# Designing a minibinder against ribosomal silencing factor RsfS

A tryptophan projects from a β-strand of the target, ribosomal silencing factor RsfS from unclassified Gammaproteobacteria. The site around it combines leucines and other aromatic rings with acidic side chains and arginines.

The target sequence: MTYDELADFLVSTLAERKAQEIAVLDVRKLTYLTDLMLVATGTSRRHVVAVTDFLVSEAKRSKLSILGVEGKERADWVLVDLGDALVHVMRANVRDFYQLERLWTPLSSEERAM

The starting binder, 75 residues long: PSEEERAAFRNALKSIMESFEDQYSKIIKKANGIPEDEEIEDGAEEVKSPEPQKALEELRESFKKSILALIAATQ

In silico complex, binder last:
Amino acid sequence: MTYDELADFLVSTLAERKAQEIAVLDVRKLTYLTDLMLVATGTSRRHVVAVTDFLVSEAKRSKLSILGVEGKERADWVLVDLGDALVHVMRANVRDFYQLERLWTPLSSEERAM
Amino acid sequence: PSEEERAAFRNALKSIMESFEDQYSKIIKKANGIPEDEEIEDGAEEVKSPEPQKALEELRESFKKSILALIAATQ
């Protein structure tokens, strides 16, 4: 599956279960170890679990490797590790706290001085 | 990159996640009087007093440093 095909598949899959604020990050210029990072919001813990379960099910149907699913028991922040992509499904408050996607983009000079 | 390097990166990210989620949860529970064996309900995460707010700010900065260090190690 190409980068564009993987990104389209993941976005479509997250959107089908109404995950909110889906962000797609090309991380190939920041790290050589994975290609794609997605961050999406679930509106409740139950919604985070439902989105995660659907994503895992659809990835398996598409013959994608699932290297890990982390954080599902708390359902505040779930990481689905697909190897070539890392998918984060988070409750809004948790996503707002960590601001994870801001850290995987090119940094301003002031931010690098931290 | 070798499969070992890819695995190490992903495992480091997972470790950062687990560590910071544990710390975040403890601060929120302490600030809101939630017992450690209970889950934080949706909408029960607001923190207004200065001590927990400072702890959360320090945690967020530590999280940023950890992620930026991870990214830098793979460039």

The binder met the target with two helices and the loop between them, and both helices touched that tryptophan, W77. Every structure and binding outcome below is a computer prediction, not a measurement. Each candidate was made from the incumbent, the best design up to that point, and compared with it. Replacements always refer to binder residues.

## 1. P1→D and F63→Y

At the binder's N-terminus, P1 rested against target Y32, while F63 in helix 2 sat among target W77, Y98, L100 and L103. The candidate was predicted to bind more weakly, so the starting design stayed.

D1 found no stable partner, and Y63 lost target L100. Both replacements added polarity at nonpolar contacts, and either could have been responsible.

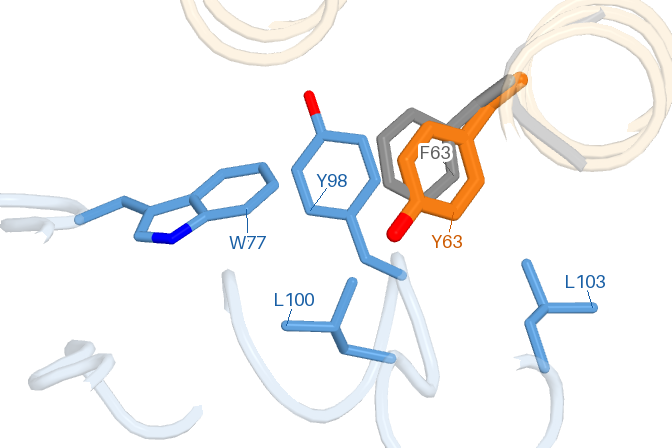
F63→Y beside target W77, Y98, L100 and L103, with the old side chain gray, the new one orange and target residues blue. The close-ups each come from a single predicted structure, whose polar contacts are dashed; the description keeps to bonds found in a majority of the models.

## 2. E21→T and R60→K

E21 in helix 1 touched target W77, lay near the like-charged D76, and hydrogen-bonded to Y98 and, through backbone, to R74. R60 in helix 2 lay against target F97 and bonded to its backbone. Predicted binding hardly changed, and the pair was not kept.

T21 and K60 preserved the packing on target W77 and F97 without the hydrogen bonds. Perhaps those bonds were worth little, or removing the charge repulsion offset their loss.

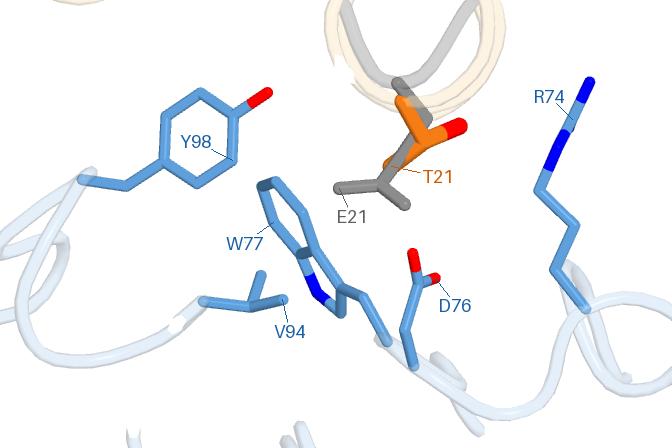
E21→T with target R74, D76, W77 and Y98.

## 3. L59→W

L59 in helix 2 packed against target F97. Tryptophan here was computed to be unfavorable and was set aside.

W59 lost that contact and only grazed target Y98. The large, rigid ring probably could not fit where leucine did, so extra hydrophobic surface brought no extra packing.

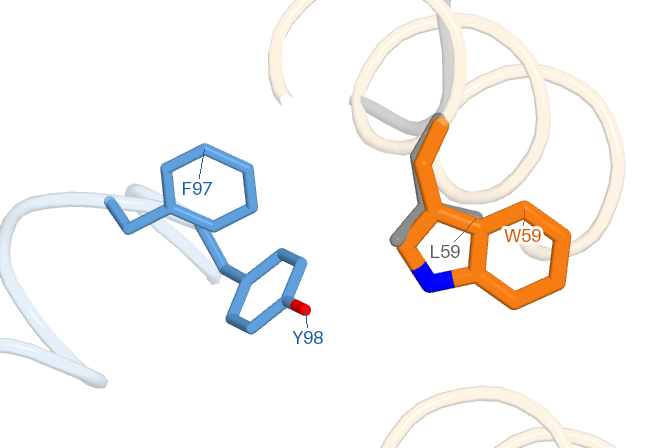
L59→W near target F97 and Y98.

## 4. E21→W

Binder E21 lay on target W77, close to D76, with hydrogen bonds to R74 and Y98. Weaker binding was predicted for this replacement, leaving the incumbent in place.

W21 touched target D76, V94 and Y98 but gave up R74 and W77. Binder M17 and I67 also lost target L79 and W104, respectively, suggesting that the bulk disturbed the seating of both helices.

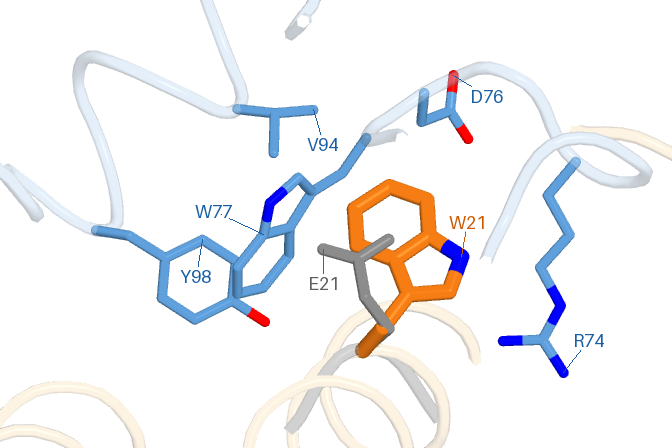
E21→W among target R74, D76, W77, V94 and Y98.

## 5. Y24→R and D42→E

Y24 in helix 1 touched target F97, and D42 in the connecting loop formed salt bridges with target R45 and R91. This candidate was predicted to bind far more tightly and became the incumbent.

R24 reached target Y98 as well as F97. E42 packed against target S44, R45 and R91 and hydrogen-bonded to the backbone of R45. Glutamate's extra methylene may have supplied useful reach, and arginine can lie well along aromatic rings, but the gain cannot be assigned to either alone.

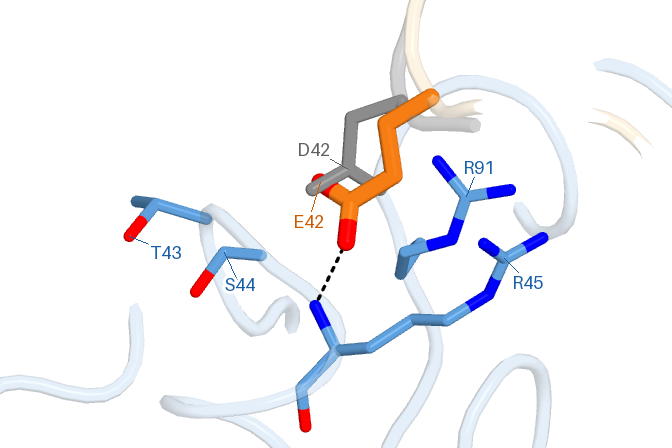
D42→E beside target S44, R45 and R91.

## 6. K14→R

In helix 1, K14 made a salt bridge with target E70. The replacement was computed to be about neutral, and lysine stayed.

R14 formed the same bridge, so either positive side chain appeared to serve.

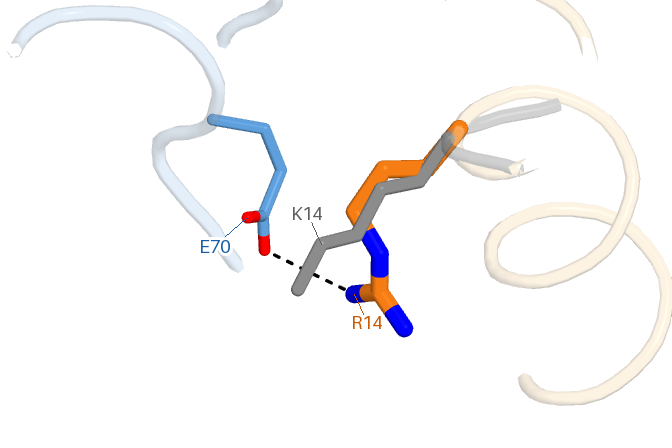
K14→R opposite target E70.

## 7. P1→Y

The binder's first residue leaned on target Y32. With tyrosine there, the design was predicted to bind more weakly and was dropped.

Y1 still touched target Y32, and the contacts do not explain the decline.

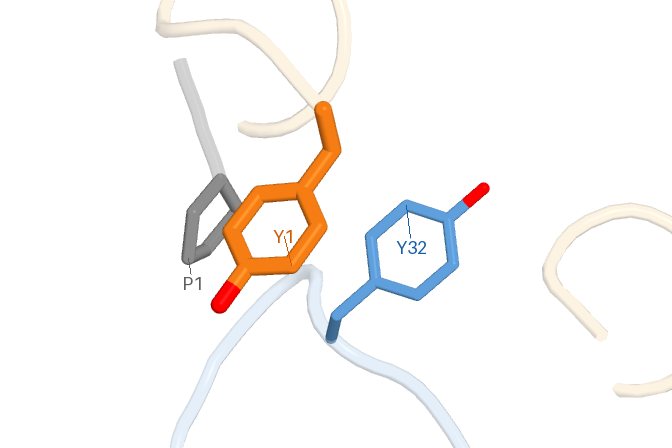
P1→Y at target Y32, with the old binder laid onto the new pose.

## 8. I40→D and E42→D

In the binder's loop, I40 made a backbone hydrogen bond to target R45, while E42 fitted against S44, R45 and R91. The pair was computed to be strongly unfavorable, and the incumbent stood.

Both aspartates formed salt bridges with target R45, and D42 also with R91, yet the earlier packing and backbone bonds disappeared. Close fit may matter more here than added charge pairing. This agrees with candidate 5, although position 42 again did not change alone.

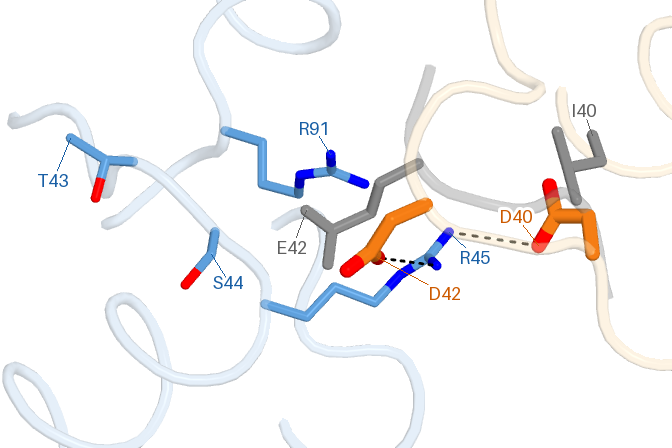
I40→D and E42→D with target S44, R45 and R91.

## 9. M17→R

M17 in helix 1 lay across target W77 and L79, both on the β-sheet. Tighter binding was predicted, and arginine was carried forward.

R17 kept the contact with target W77, bonded to its backbone and reached E70. Arginine probably suited this border between nonpolar and acidic surface because its hydrocarbon stem can pack while its positive tip donates hydrogen bonds.

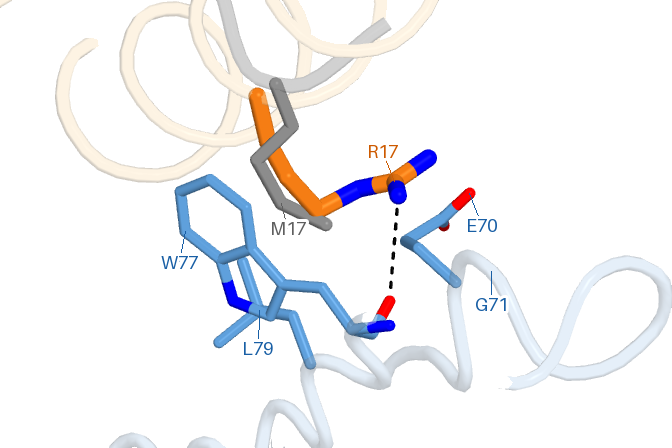
M17→R against target E70, W77 and L79.

## 10. F9→A

F9 in helix 1 rested on target L33. The replacement was computed to be favorable and joined the incumbent.

A9 still touched target L33. Binder L70 now reached that leucine too, and binder E42 gained a salt bridge with target R91. Removing the ring may have let the binder settle more closely against the target.

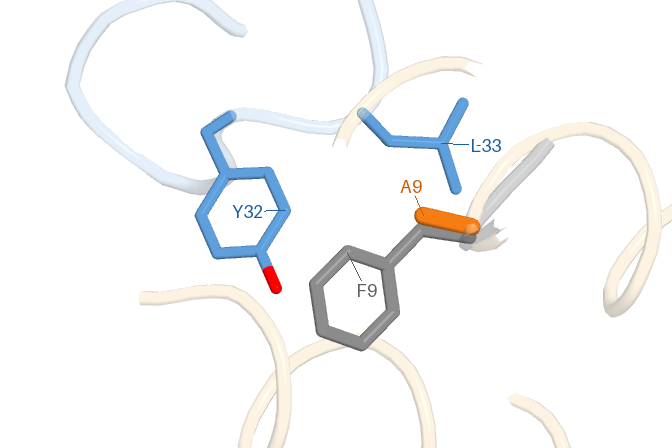
F9→A next to target Y32 and L33.

## 11. E21→P

In this incumbent, E21 packed against target W77 and Y98 and hydrogen-bonded to R74 and Y98. The proline variant was predicted to bind more weakly and was not retained.

P21 touched only target R74. Threonine had shed hydrogen bonds here without evident cost, so the likelier causes were the loss of target W77 and proline's tendency to distort a helix.

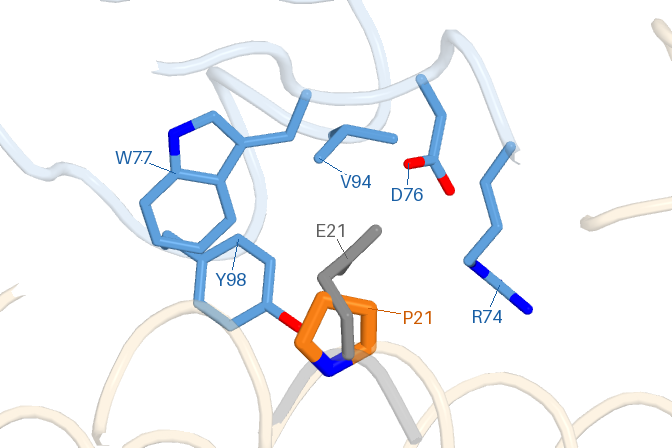
E21→P with target R74, D76, W77 and Y98.

## 12. R10→N and R17→N

R10 in helix 1 formed a salt bridge with target D81, bonded to the backbones of L33 and G83, and touched L86. Binder R17 spanned target E70, W77 and L79. Predicted binding was far weaker, so both arginines stayed.

N10 retained only packing on target L33, and N17 only its packing and backbone bond with W77. Binder R6 also lost target Y32 and D35. Asparagine presumably lacked the length and charge to sustain this network, though each position's share is unknown.

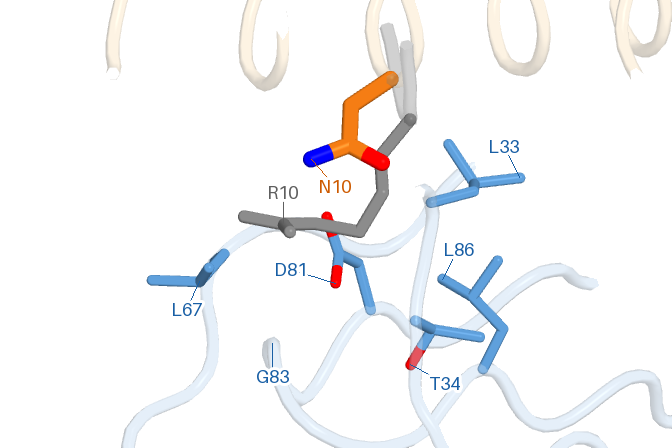
R10→N near target L33, D81, G83 and L86.

## 13. R60→Q

Binder R60 lay against target F97. Glutamine left predicted binding essentially unchanged and was not adopted.

Q60 kept the packing and added a hydrogen bond to the backbone of target F97. As in candidate 2, that bond seemed to count for little.

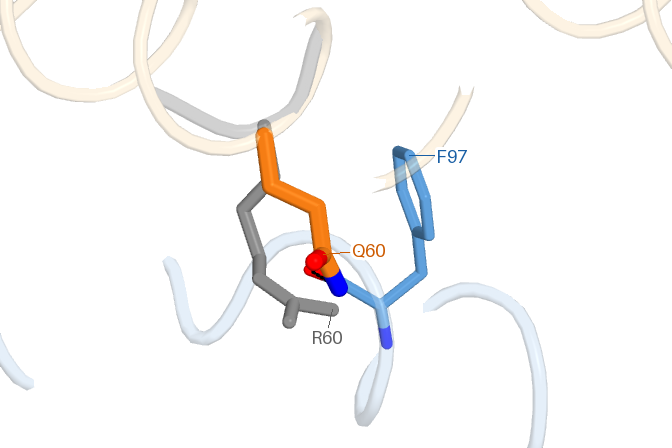
R60→Q beside target F97.

## 14. L13→F and E42→F

L13 in helix 1 touched target L33 and W104, while binder E42 engaged target S44, R45 and R91. Together the replacements were computed to be unfavorable, and neither was kept.

F13 reached widely, to target W77, L79, H88, L100 and W104. F42, however, held only packing on target R91, and binder E45 lost its bridge to that arginine. Damage to the loop's polar contacts may have outweighed any benefit at position 13, or F13 may itself have crowded the interface.

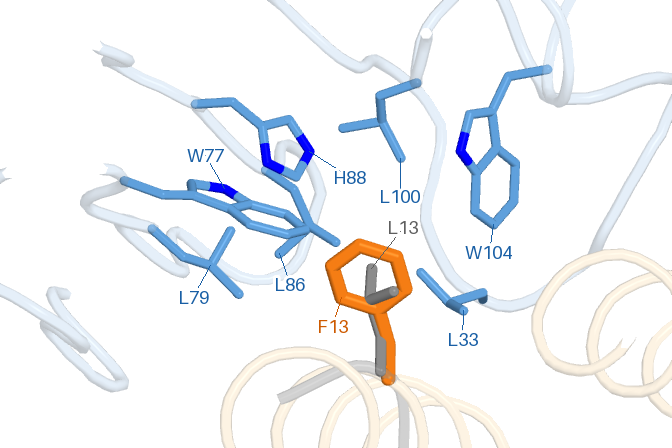
L13→F among target L33, W77, L79, H88, L100 and W104.

## 15. R24→Q and F63→I

Binder R24 packed against target F97 and Y98, near the like-charged R74, and binder F63 contacted target W77, Y98, L100 and L103. The candidate was predicted to bind about as tightly as the incumbent, which remained.

Q24 kept both aromatic contacts and hydrogen-bonded to target Y98, while I63 retained all its partners except L103. An aliphatic side chain thus seemed acceptable at 63, unless one replacement compensated for the other.

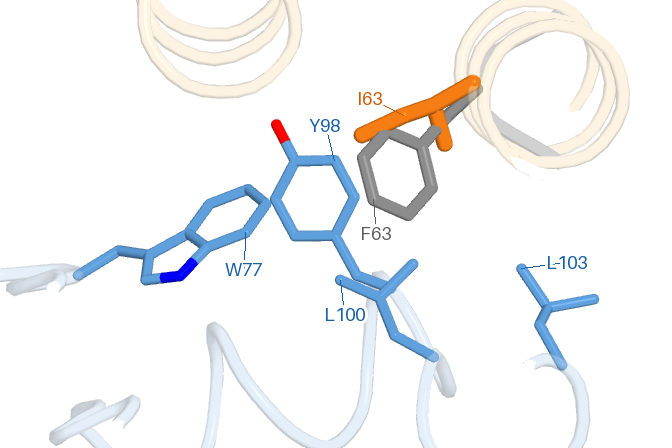
F63→I facing target W77, Y98, L100 and L103.

## 16. S25→Y and A73→F

S25 in helix 1 and A73 in helix 2 only brushed target R74 and Y32, respectively. The computed effect was negligible, so the incumbent was unchanged.

Y25 hydrogen-bonded to target R45 and D76 and lay against R74 and D76, while F73 remained peripheral. Binder E21 lost its backbone bond to target R74. That loss, or competition from water at the rim, may have canceled any gain.

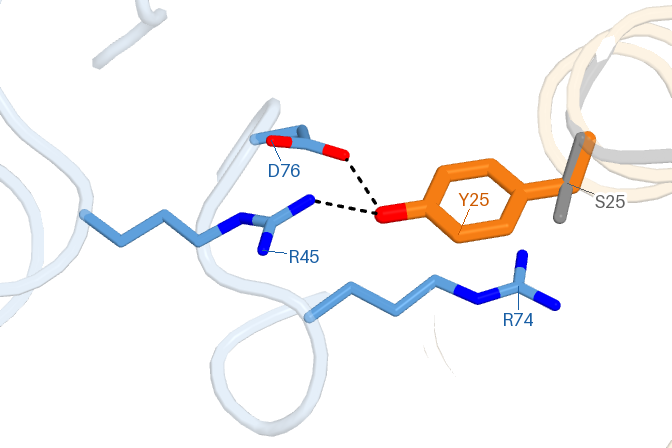
S25→Y with target R45, R74 and D76.

## 17. F63→E

Binder F63 occupied the hydrophobic patch formed by target W77, Y98, L100 and L103. With glutamate there, the design was predicted to bind far more weakly and was discarded.

E63 touched only target Y98, and binder E21 and E42 lost contacts too. This single replacement isolated position 63, where the likely penalty was lost packing plus the cost of drawing a charge out of water onto nonpolar surface.

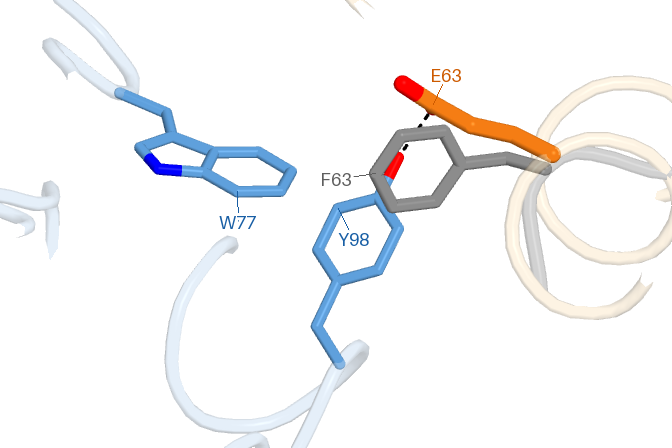
F63→E near target W77 and Y98, with the old binder laid onto the new pose.

## 18. R60→Y

Target F97 was the sole partner of binder R60. Tyrosine was computed to make little difference, and arginine stayed.

Y60 extended over target F97, Y98 and Q99. Every residue tried here kept the F97 contact, which may be all this position needed to supply.

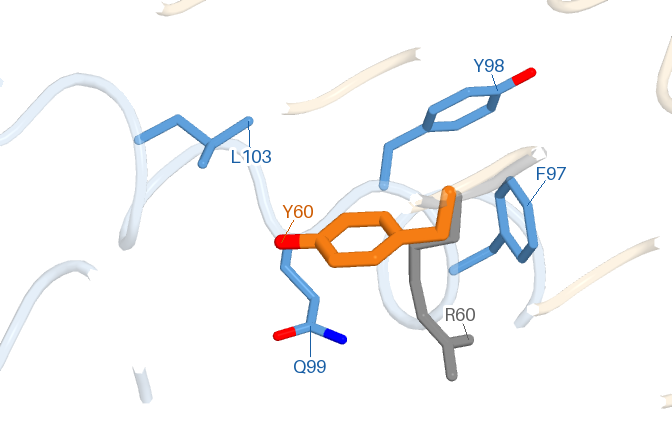
R60→Y alongside target F97, Y98 and Q99.

## The resulting design

Candidate 10 was the best overall. It carried F9→A, M17→R, Y24→R and D42→E, and was predicted to bind far more tightly than the start, with a confidently modelled interface.

Its sequence: PSEEERAAARNALKSIRESFEDQRSKIIKKANGIPEDEEIEEGAEEVKSPEPQKALEELRESFKKSILALIAATQ

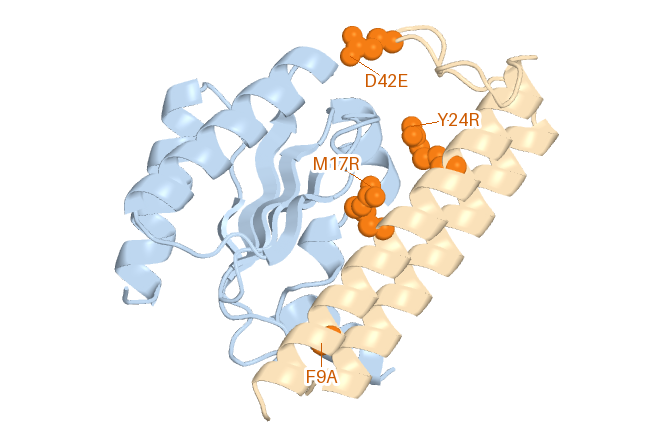
The whole final complex, with the target pale blue, the binder pale orange and side chains that differ from the start as orange spheres.

## What RsfS wants from a binder

The predictions favor a hydrophobic side chain at binder position 63, against target W77, Y98 and the nearby leucines: phenylalanine, or possibly isoleucine. Along helix 1, they favor arginine at 17 and probably at 10, long enough to reach both backbone groups and the acidic target residues E70 and D81. They also favor glutamate at 42, fitted against target S44, R45 and R91, together with arginine at 24 on target F97 and Y98, although glutamine may serve at 24.

Size needs restraint. The predictions prefer alanine to phenylalanine at binder position 9 and leucine to tryptophan at 59, and they support keeping proline at 1. Position 14 accepted either lysine or arginine, and 60 tolerated varied side chains that touched target F97.

Above all, the predictions argue against a negative charge at binder position 63, asparagines at both 10 and 17, and aspartates at both 40 and 42. They also disfavor tryptophan or proline at 21, each of which lost contact with target W77.